# Side-chain swaps in a minibinder for molybdopterin synthase

The target was the catalytic subunit of molybdopterin synthase from Eurotiales fungi, an enzyme of molybdenum cofactor biosynthesis. Its site centered on an exposed β-strand flanked by loops and helices, and the first strand of a 66-residue minibinder lay alongside it.

Target sequence: MATQPPQDQTSTTPSLPPHLDPTTYPRTLTSATHKIHLELTYSTLNPTLALEHTSSPAAGANVLFLGTTRNTFEGRAVSQLSYTSYPPLALKSLMSIATRAAEKFDLKGVYIAHRLGVVPISEASIVVAVSAGHRGMAWKAGEEVLEEGE

Starting binder sequence: MYLELKKQPVIMKQTMYFEGSTLVIVTFATEKGVFIFEVDKNDEDDEILLEEPPVKYWLKIILKFQ

A model of the two together, with the target as the first chain:
């Protein structure tokens, strides 16, 4: 063993900064005031959980949006998308957007989750769910959150 | 453009790769806007845009921001 061997990947690999280490996720932020759940995760997103969160006896409408990876961008074939984030800042920004939307449209629940790491073609990078008393406000809120969120 | 990006808090980074190409599109989402860069994987001058910001850089931006 004359050469220095590679470090053992299972015990002595260089540690990643916490915001790049998938094992430190999911990272969440919630507000009870407006029934808001925000999440950053390296795991596959779950639209069913989003709809469960926004469900409310006072909400007659739930709107769900999935942002999925397309196979082309400006006429070129995309091979891969990858996302990283700094969660304290990202979650704070999302909370401001979600709170403003909840107040403006009287939302009964808001759920926003963004996937990090490699997001394959056709898989969701973002889930947004909002609920309101009726569909008009739910649709307007969904559109505004997406316009401001990325 | 790198210096301007360095002065702003970065919320999220998207990196887009293309089939059979050295082109990479890097997008930084910040509180003041979205910044899009077209870089070549092999261009040494653009290497910093392809690397993740150091933890100090993220913390410095956040602390300076307040």
């Amino acid at each position: 063993m004359a050469t220095q061997p590679p470090q053992d990947q299972t015990s002595t690999t260089p540690s990643l900064p916490p915001h790049l280490d998938p094992t430190t996720y999911p990272r969440t932020l919630t507000s009870a005031t407006h029934k808001i759940h925000l999440e950053l995760t390296y795991s596959t997103l779950n639209p069913t959980l989003a709809l469960e969160h926004t469900s409310s006896p006072a909400a007659g409408a739930n709107v769900l949006f999935l942002g999925t990876t397309r196979n082309t961008f400006e006429g070129r074939a995309v091979s891969q998308l990858s996302y990283t984030s700094y969660p304290p800042l990202a979650l704070k920004s999302l909370m401001s957007i979600a709170t403003r939307a909840a107040e403006k449209f009287d939302l009964k629940g808001v759920y926003i989750a963004h996937r990090l790491g490699v997001v394959p073609i056709s898989e969701a990078s973002i889930v947004v769910a909002v609920s309101a008393g009726h569909r008009g406000m739910a649709w307007k809120a969904g559109e505004e959150v997406l316009e401001e969120g990325e | 453009m790198y210096l301007e990006l360095k002065k702003q808090p970065v919320i999220m980074k998207q990196t887009m790769y293309f089939e059979g190409s050295t082109l990479v599109i890097v997008t930084f989402a910040t509180e003041k806007g979205v910044f899009i860069f077209e870089v070549d994987k092999n261009d040494e001058d653009d290497e910093i845009l392809l690397e993740e910001p150091p933890v100090k850089y993220w913390l410095k931006i956040i602390l300076k921001f307040q």

All structures and binding effects here were model predictions, and experiments might show otherwise. Each candidate was made from, and compared with, the working design, meaning the best so far. Swaps always refer to binder residues.

## Glutamate 19 to tryptophan, glutamate 31 to valine

The candidate with Trp19 and Val31 ranked far lower than the starting design. Glu19, just past the first strand, had made a backbone hydrogen bond with the target's Ala77 and packed against Ala77 and Ser79, while loop residue Glu31 had no stable contact. The candidate could not be placed reliably, so neither swap could be singled out.

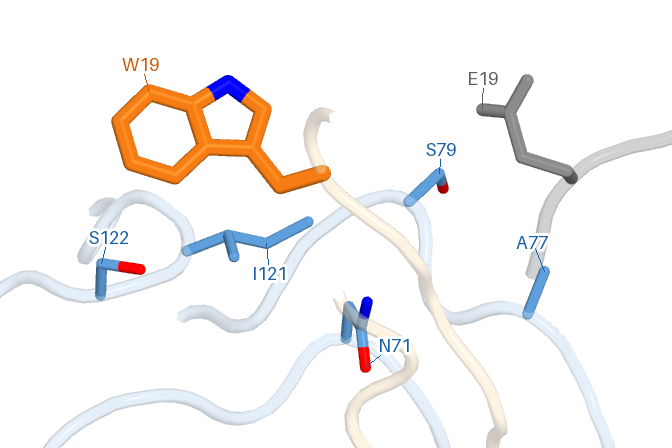
Glutamate 19 to tryptophan, overlaid on the earlier pose near Ala77 and Ser79, with the old side chain gray, the new one orange and target residues blue. These views use one predicted model apiece and draw its polar contacts as dashes; the description keeps to bonds found in a majority of the models.

## Proline 9 to asparagine

Asparagine in this loop left predicted affinity essentially unchanged. Pro9 had rested against the target's Leu89, which Asn9 only grazed, but the neighboring Val10 gained packing with the target's Tyr86. The two effects may have canceled.

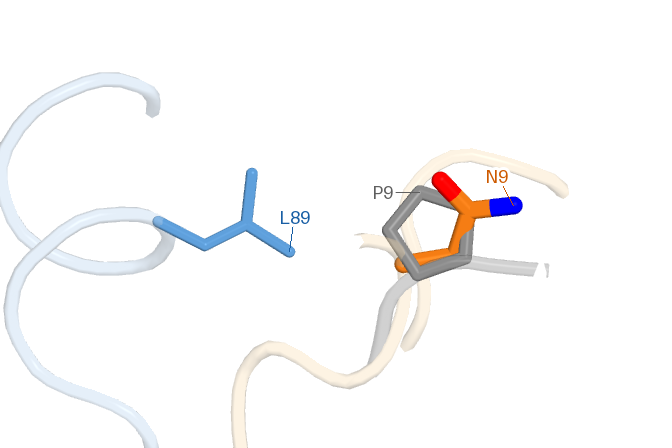
Proline 9 to asparagine, beside target Leu89.

## Phenylalanine 18 to tryptophan, phenylalanine 65 to leucine

Trp18 together with Leu65 was disfavored by the calculation. Phe18, in the first strand, had nestled against the target's Phe73, Arg76 and Val78, whereas the binder's Phe65 had no lasting contact. The larger ring may have fitted poorly, but no dependable pose emerged, and two swaps were involved.

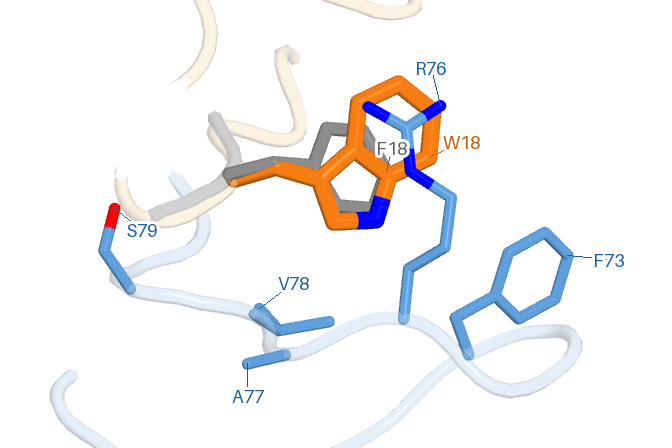
Phenylalanine 18 to tryptophan, near target Phe73, Arg76 and Val78.

## Proline 9 to asparagine, lysine 13 to arginine

With Asn9 and Arg13, predicted affinity was higher, and this candidate became the working design. Arg13 kept the lysine's backbone bond with the target's Thr84. Elsewhere, binder Glu31 reached the target's Leu89, and binder Glu38 exchanged an unfavorable proximity to the target's Glu74 for a salt bridge with Arg76. Since Asn9 alone had been neutral, arginine apparently mattered in this pairing, perhaps indirectly.

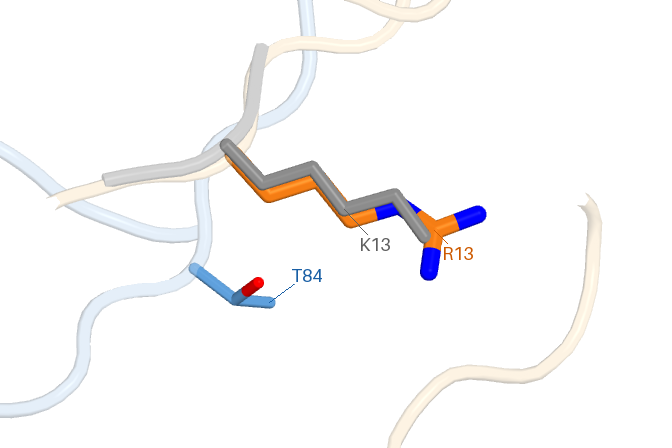
Lysine 13 to arginine, beside target Thr84.

## Asparagine 9 to glutamine, phenylalanine 18 to glutamine

Glutamines at both 9 and 18 ranked far lower, and the model found no trustworthy placement. Asn9 had contributed little direct contact, so losing the ring that covered the target's Phe73 and Val78 seemed the likelier cause, although neither swap was tested alone.

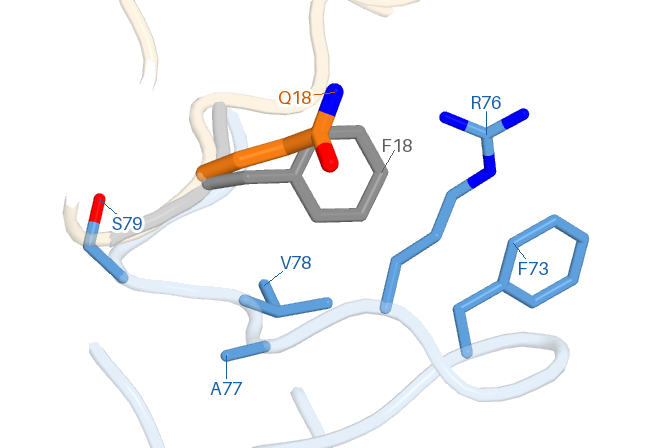
Phenylalanine 18 to glutamine, near target Phe73, Arg76 and Val78.

## Threonine 27 to valine

Valine at 27, in the second strand, was strongly favored by the calculation and was carried forward. Neither side chain held a steady contact with the target, yet the pose shifted. The backbone bond to the target's Tyr86 passed from binder Ile11 to Val10, Asn9 packed against Tyr86, and binder Trp58 hydrogen-bonded to the target's Ser93. Valine resembles threonine with a methyl in place of the hydroxyl, so better packing within the binder may have reseated it.

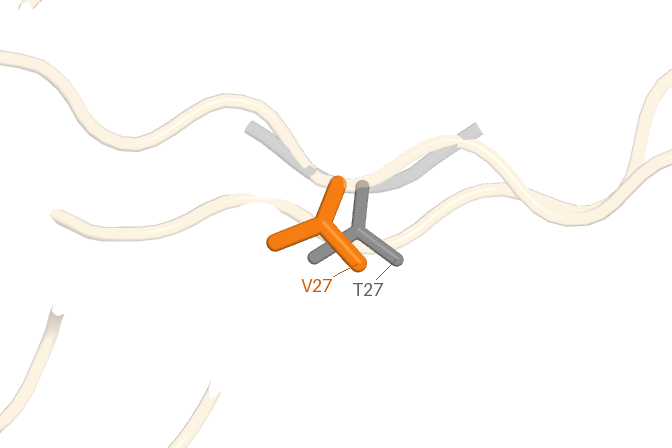
Threonine 27 to valine, with no target residue close enough to draw.

## Methionine 12 to phenylalanine, leucine 63 to aspartate

Combining Phe12 with Asp63 lowered predicted affinity. On the first strand, Phe12 retained methionine's contacts with the target's Tyr83, Ser85, His114 and Leu116 and added Leu40 and Ala90. In the second helix, however, Asp63 lost leucine's packing against the target's Leu146. Putting a charge at a hydrophobic contact may have outweighed any benefit from the ring.

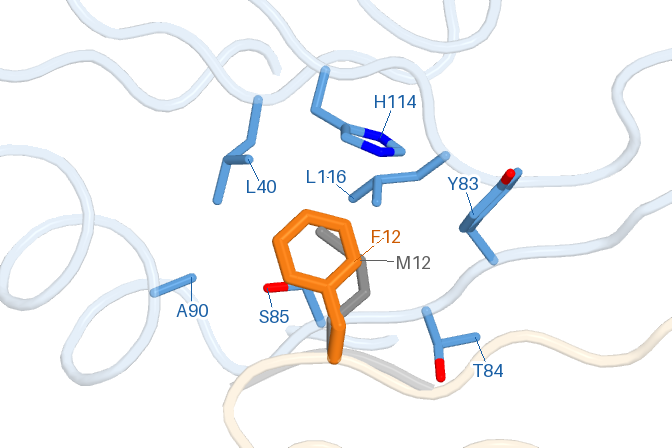
Methionine 12 to phenylalanine, among target Leu40, Tyr83, Ser85, Ala90, His114 and Leu116.

## Glutamate 19 to lysine

Lysine at 19 ranked about level with the working design and was not adopted. It preserved the backbone bond to the target's Ala77 and the packing with Ala77 and Ser79, adding Val78. These partners were uncharged, which may explain why reversing the charge mattered so little.

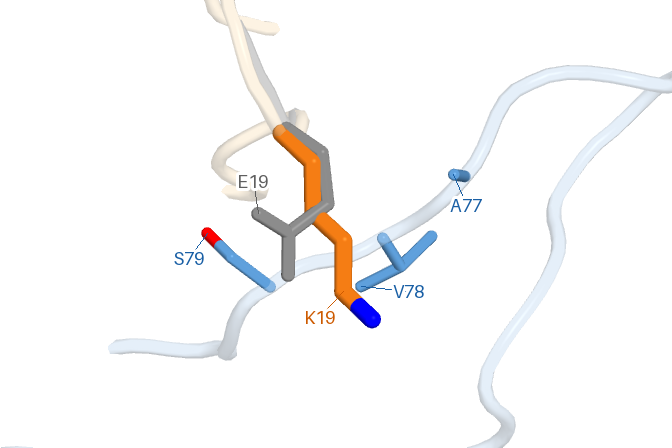
Glutamate 19 to lysine, beside target Ala77, Val78 and Ser79.

## Glutamate 19 to lysine, phenylalanine 65 to tyrosine

Lys19 paired with Tyr65 ranked higher, and both entered the working design. Lys19 made the same contacts as when tried alone. Near the binder's C-terminus, Phe65 had by now come to lie against the target's Phe73; tyrosine kept that contact, while adjacent Gln66 gained packing with the target's Thr68 and a hydrogen bond to its backbone. Lysine's earlier neutrality pointed to tyrosine as the useful addition, possibly through positioning the tail.

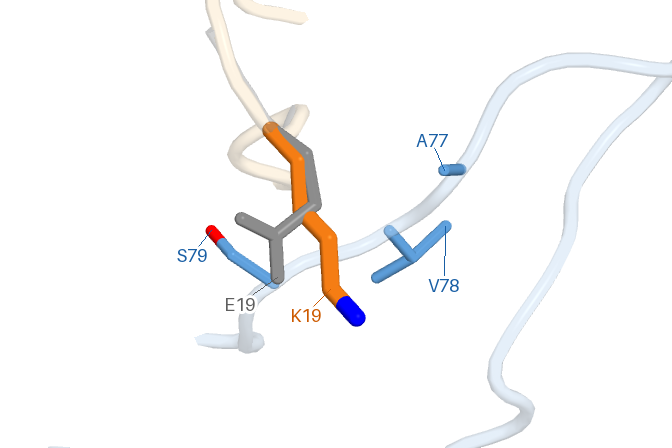
Glutamate 19 to lysine, with target Ala77, Val78 and Ser79.

## Threonine 15 to isoleucine, methionine 16 to glutamine

Ile15 and Gln16, neighbors in the first strand, gave much lower predicted affinity. Ile15 kept the backbone bond with the target's Ser82, but Gln16 touched only Phe73 and Leu81, losing methionine's contact with Val78. The pose moved, returning the Tyr86 backbone bond to binder Ile11 and separating binder Met12 from the target's Leu116. Either swap could have been responsible.

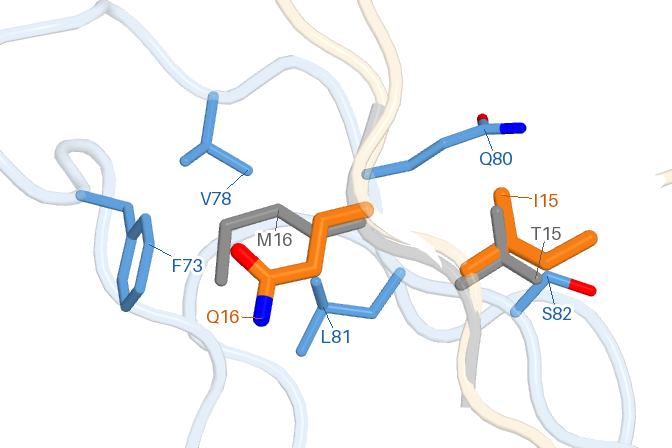
Threonine 15 to isoleucine and methionine 16 to glutamine, near target Phe73, Val78, Leu81 and Ser82.

## Methionine 16 to glutamine, valine 55 to proline

The candidate bearing Gln16 and Pro55 was heavily disfavored by the calculation. Loop position 55 had no persistent target contact before or after. Gln16 again missed the target's Val78, and the pose slipped in much the same way around Tyr86 and Leu116. A polar amide may have anchored the strand less securely, though proline could also have altered the binder's shape.

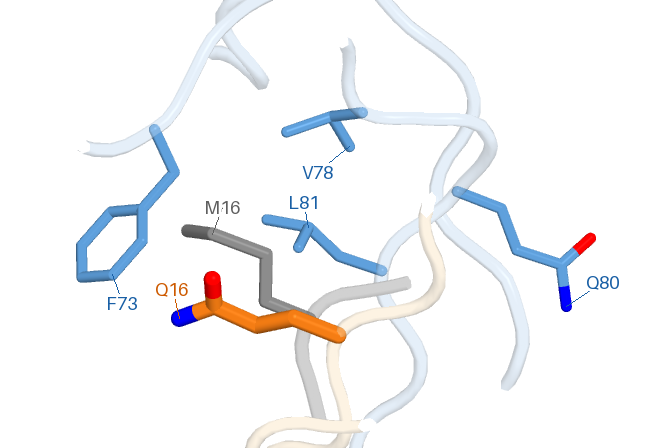
Methionine 16 to glutamine, near target Phe73, Val78 and Leu81.

## Methionine 16 to glutamine, glutamate 47 to asparagine

Gln16 with Asn47 scarcely changed the ranking, and the working design stayed. Loop position 47 remained out of steady contact, and binder Tyr57 lost its packing with the target's Glu150. This time Gln16 reached all of methionine's partners, the target's Phe73, Val78 and Leu81. Glutamine therefore seemed tolerable when that packing survived.

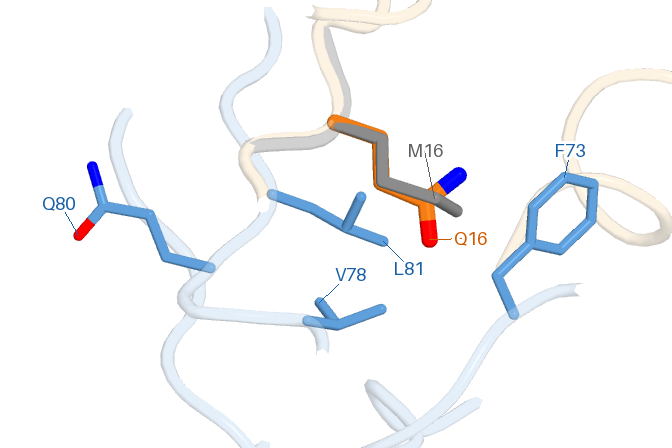
Methionine 16 to glutamine, with target Phe73, Val78 and Leu81.

## Threonine 15 to isoleucine, aspartate 43 to asparagine

For Ile15 with Asn43, predicted affinity was about the same. The backbone bond from position 15 to the target's Ser82 persisted, and neither residue at loop position 43 engaged the target. Binder Tyr57 again left the target's Glu150, apparently at little cost.

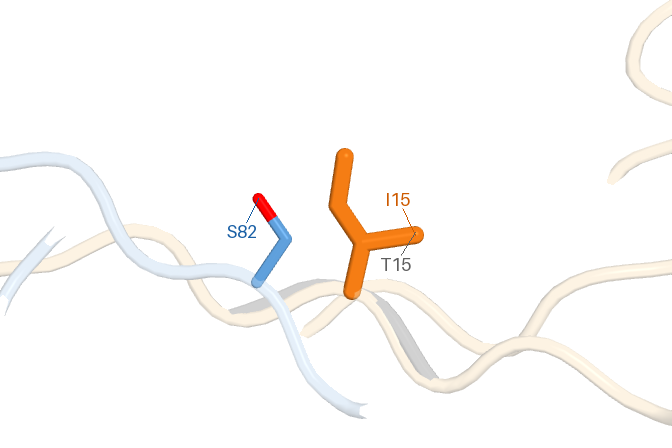
Threonine 15 to isoleucine, beside target Ser82.

## Glutamine 14 to tyrosine, glutamate 38 to serine

Introducing Tyr14 and Ser38 sent the ranking sharply lower. Tyr14, in the first strand, still packed against the target's Tyr83 but lacked glutamine's hydrogen bond to it. In the third strand, the short, neutral Ser38 gave up the salt bridge with the target's Arg76. Both polar links vanished together, so their costs could not be separated.

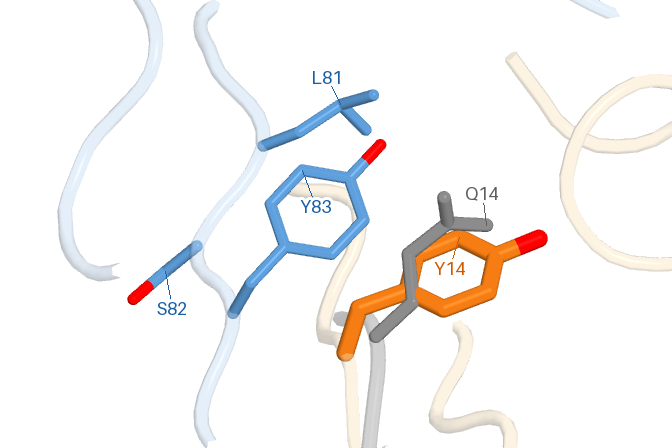
Glutamine 14 to tyrosine, near target Leu81, Ser82 and Tyr83.

## Isoleucine 11 to threonine, methionine 12 to glutamine

Thr11 and Gln12 together ranked lower. Thr11 kept isoleucine's contacts with the target's Ser85, Leu89 and Ala90 and added a backbone bond to Tyr86. Gln12 hydrogen-bonded to the target's His114 but abandoned Tyr83, Ser85 and Leu116. The new bonds probably could not repay the reduced hydrophobic burial on this stretch of strand.

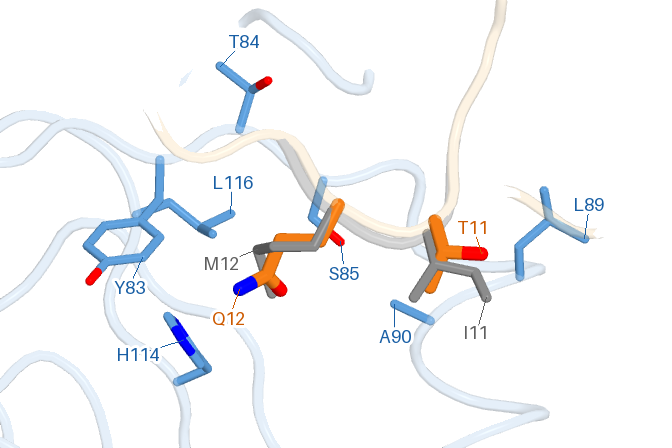
Isoleucine 11 to threonine and methionine 12 to glutamine, among target Tyr83, Ser85, Leu89, Ala90, His114 and Leu116.

## Arginine 13 to lysine, tyrosine 17 to glutamate

Lys13 with Glu17 was neither favored nor disfavored by the calculation. Both strand positions retained their backbone bonds, 13 to the target's Thr84 and 17 to Ser79 and Gln80, and Glu17 added a hydrogen bond to Gln80. Pairing through the main chain plausibly allowed this latitude. Arginine was not indispensable here, though glutamate might have offset its loss.

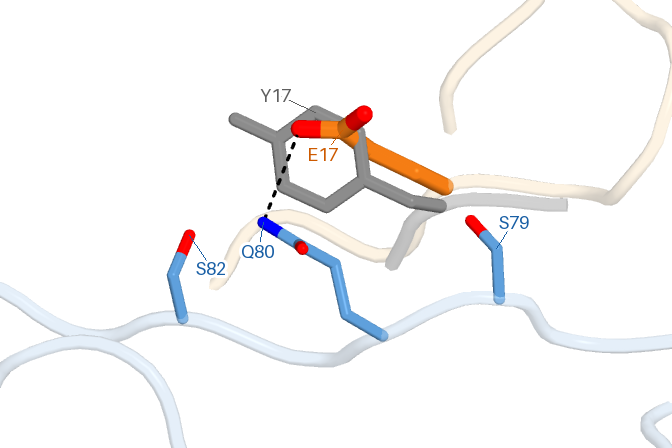
Tyrosine 17 to glutamate, near target Ser79, Gln80 and Ser82.

## Asparagine 9 to valine, isoleucine 62 to tryptophan

With Val9 and Trp62, predicted affinity was far lower. Val9 kept the packing against the target's Tyr86. In the second helix, Ile62 had only brushed the target's Tyr83 and His114, whereas Trp62 pressed against both and hydrogen-bonded to His114. Binder Met12 meanwhile lost Tyr83 and Leu116, suggesting that the bulky indole competed for its space, although valine's share remained unknown.

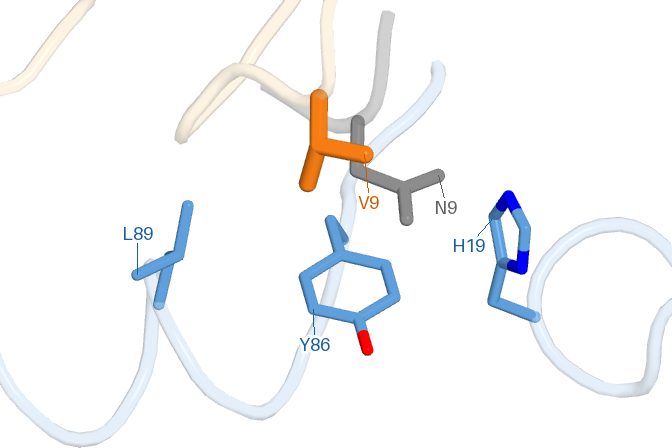
Asparagine 9 to valine, near target His19, Tyr86 and Leu89.

## Threonine 15 to isoleucine

On its own, Ile15 ranked far lower. Its backbone bond to the target's Ser82 survived, but the pose changed: binder Asn9 and Val10 let go of the target's Tyr86, Ile11 took over the backbone bond, and Met12 lost Leu116. This swap could thus have sufficed for the earlier drop with Gln16. The contacts did not explain why it had been tolerated alongside Asn43.

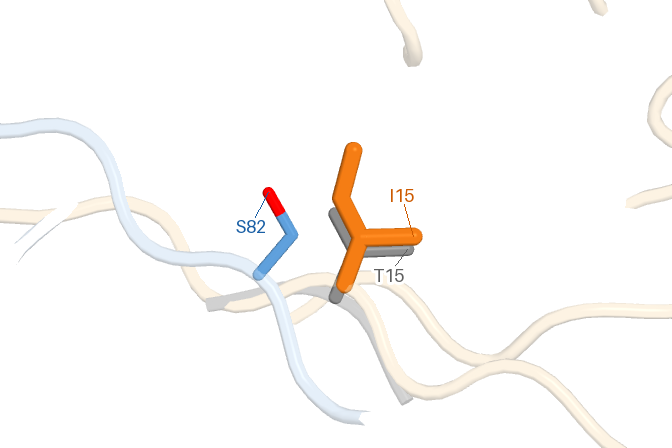
Threonine 15 to isoleucine, with target Ser82.

## Asparagine 9 to aspartate, tyrosine 65 to phenylalanine

The combination of Asp9 and Phe65 was strongly disfavored by the calculation. Both loop residues kept their target partners, Tyr86 and Phe73 respectively, but binder Gln66 lost the target's Leu81 and Tyr57 lost Glu150. A loosened tail would fit the earlier gain with tyrosine, although the new charge at 9 might equally have contributed.

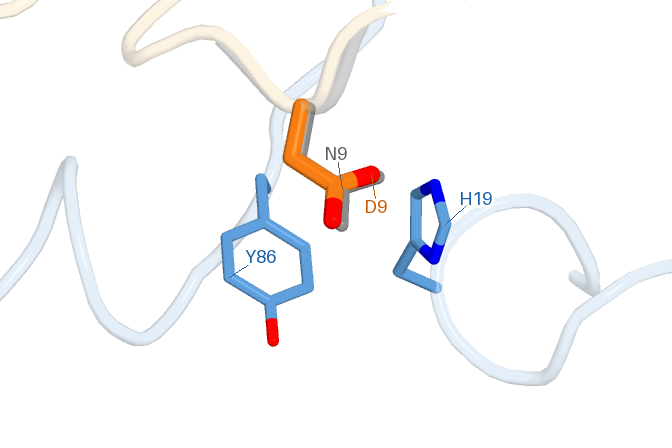
Asparagine 9 to aspartate, near target His19 and Tyr86.

## The final design

The best design carried proline 9 to asparagine, lysine 13 to arginine, glutamate 19 to lysine, threonine 27 to valine and phenylalanine 65 to tyrosine. It ranked far higher than the start, and its interface was predicted with confidence.

Final binder sequence: MYLELKKQNVIMRQTMYFKGSTLVIVVFATEKGVFIFEVDKNDEDDEILLEEPPVKYWLKIILKYQ

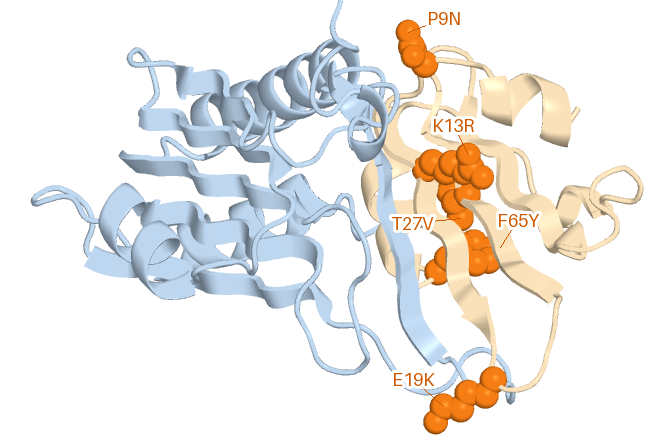
The final complex, with the target pale blue, the binder pale orange and the side chains that differ from the start shown as orange spheres.

## What the predictions favored

The predictions favored a binder whose residues 10 to 19 paired through their backbone with the target from Tyr86 to Ala77. Hydrophobic side chains accompanied that pairing: Ile11 against the target's Leu89 and Ala90, Met12 against Tyr83, His114 and Leu116, and Met16 and Phe18 against Phe73 and Val78. Binder positions 13, 17 and 19 accepted different charged residues.

Around this strand, the preferred design placed Gln14 to hydrogen-bond with the target's Tyr83, an acid at 38 opposite Arg76, Trp58 by Ser93, a leucine at 63 against Leu146, and Tyr65 beside a Gln66 bonded to the target's Thr68. The largest gain came from nonpolar Val27, which had no steady contact of its own and seemed to act through the pose.

The clearest single swap to avoid was threonine 15 to isoleucine, despite one neutral pairing. Paired swaps also cautioned, less conclusively, against replacing Phe18, making positions 11, 12, 16 or 63 polar, enlarging 62, or giving up the polar links at 14 and 38. Added contacts did not ensure higher predicted affinity, and candidates that pulled Met12 away from the target's Leu116 consistently ranked lower.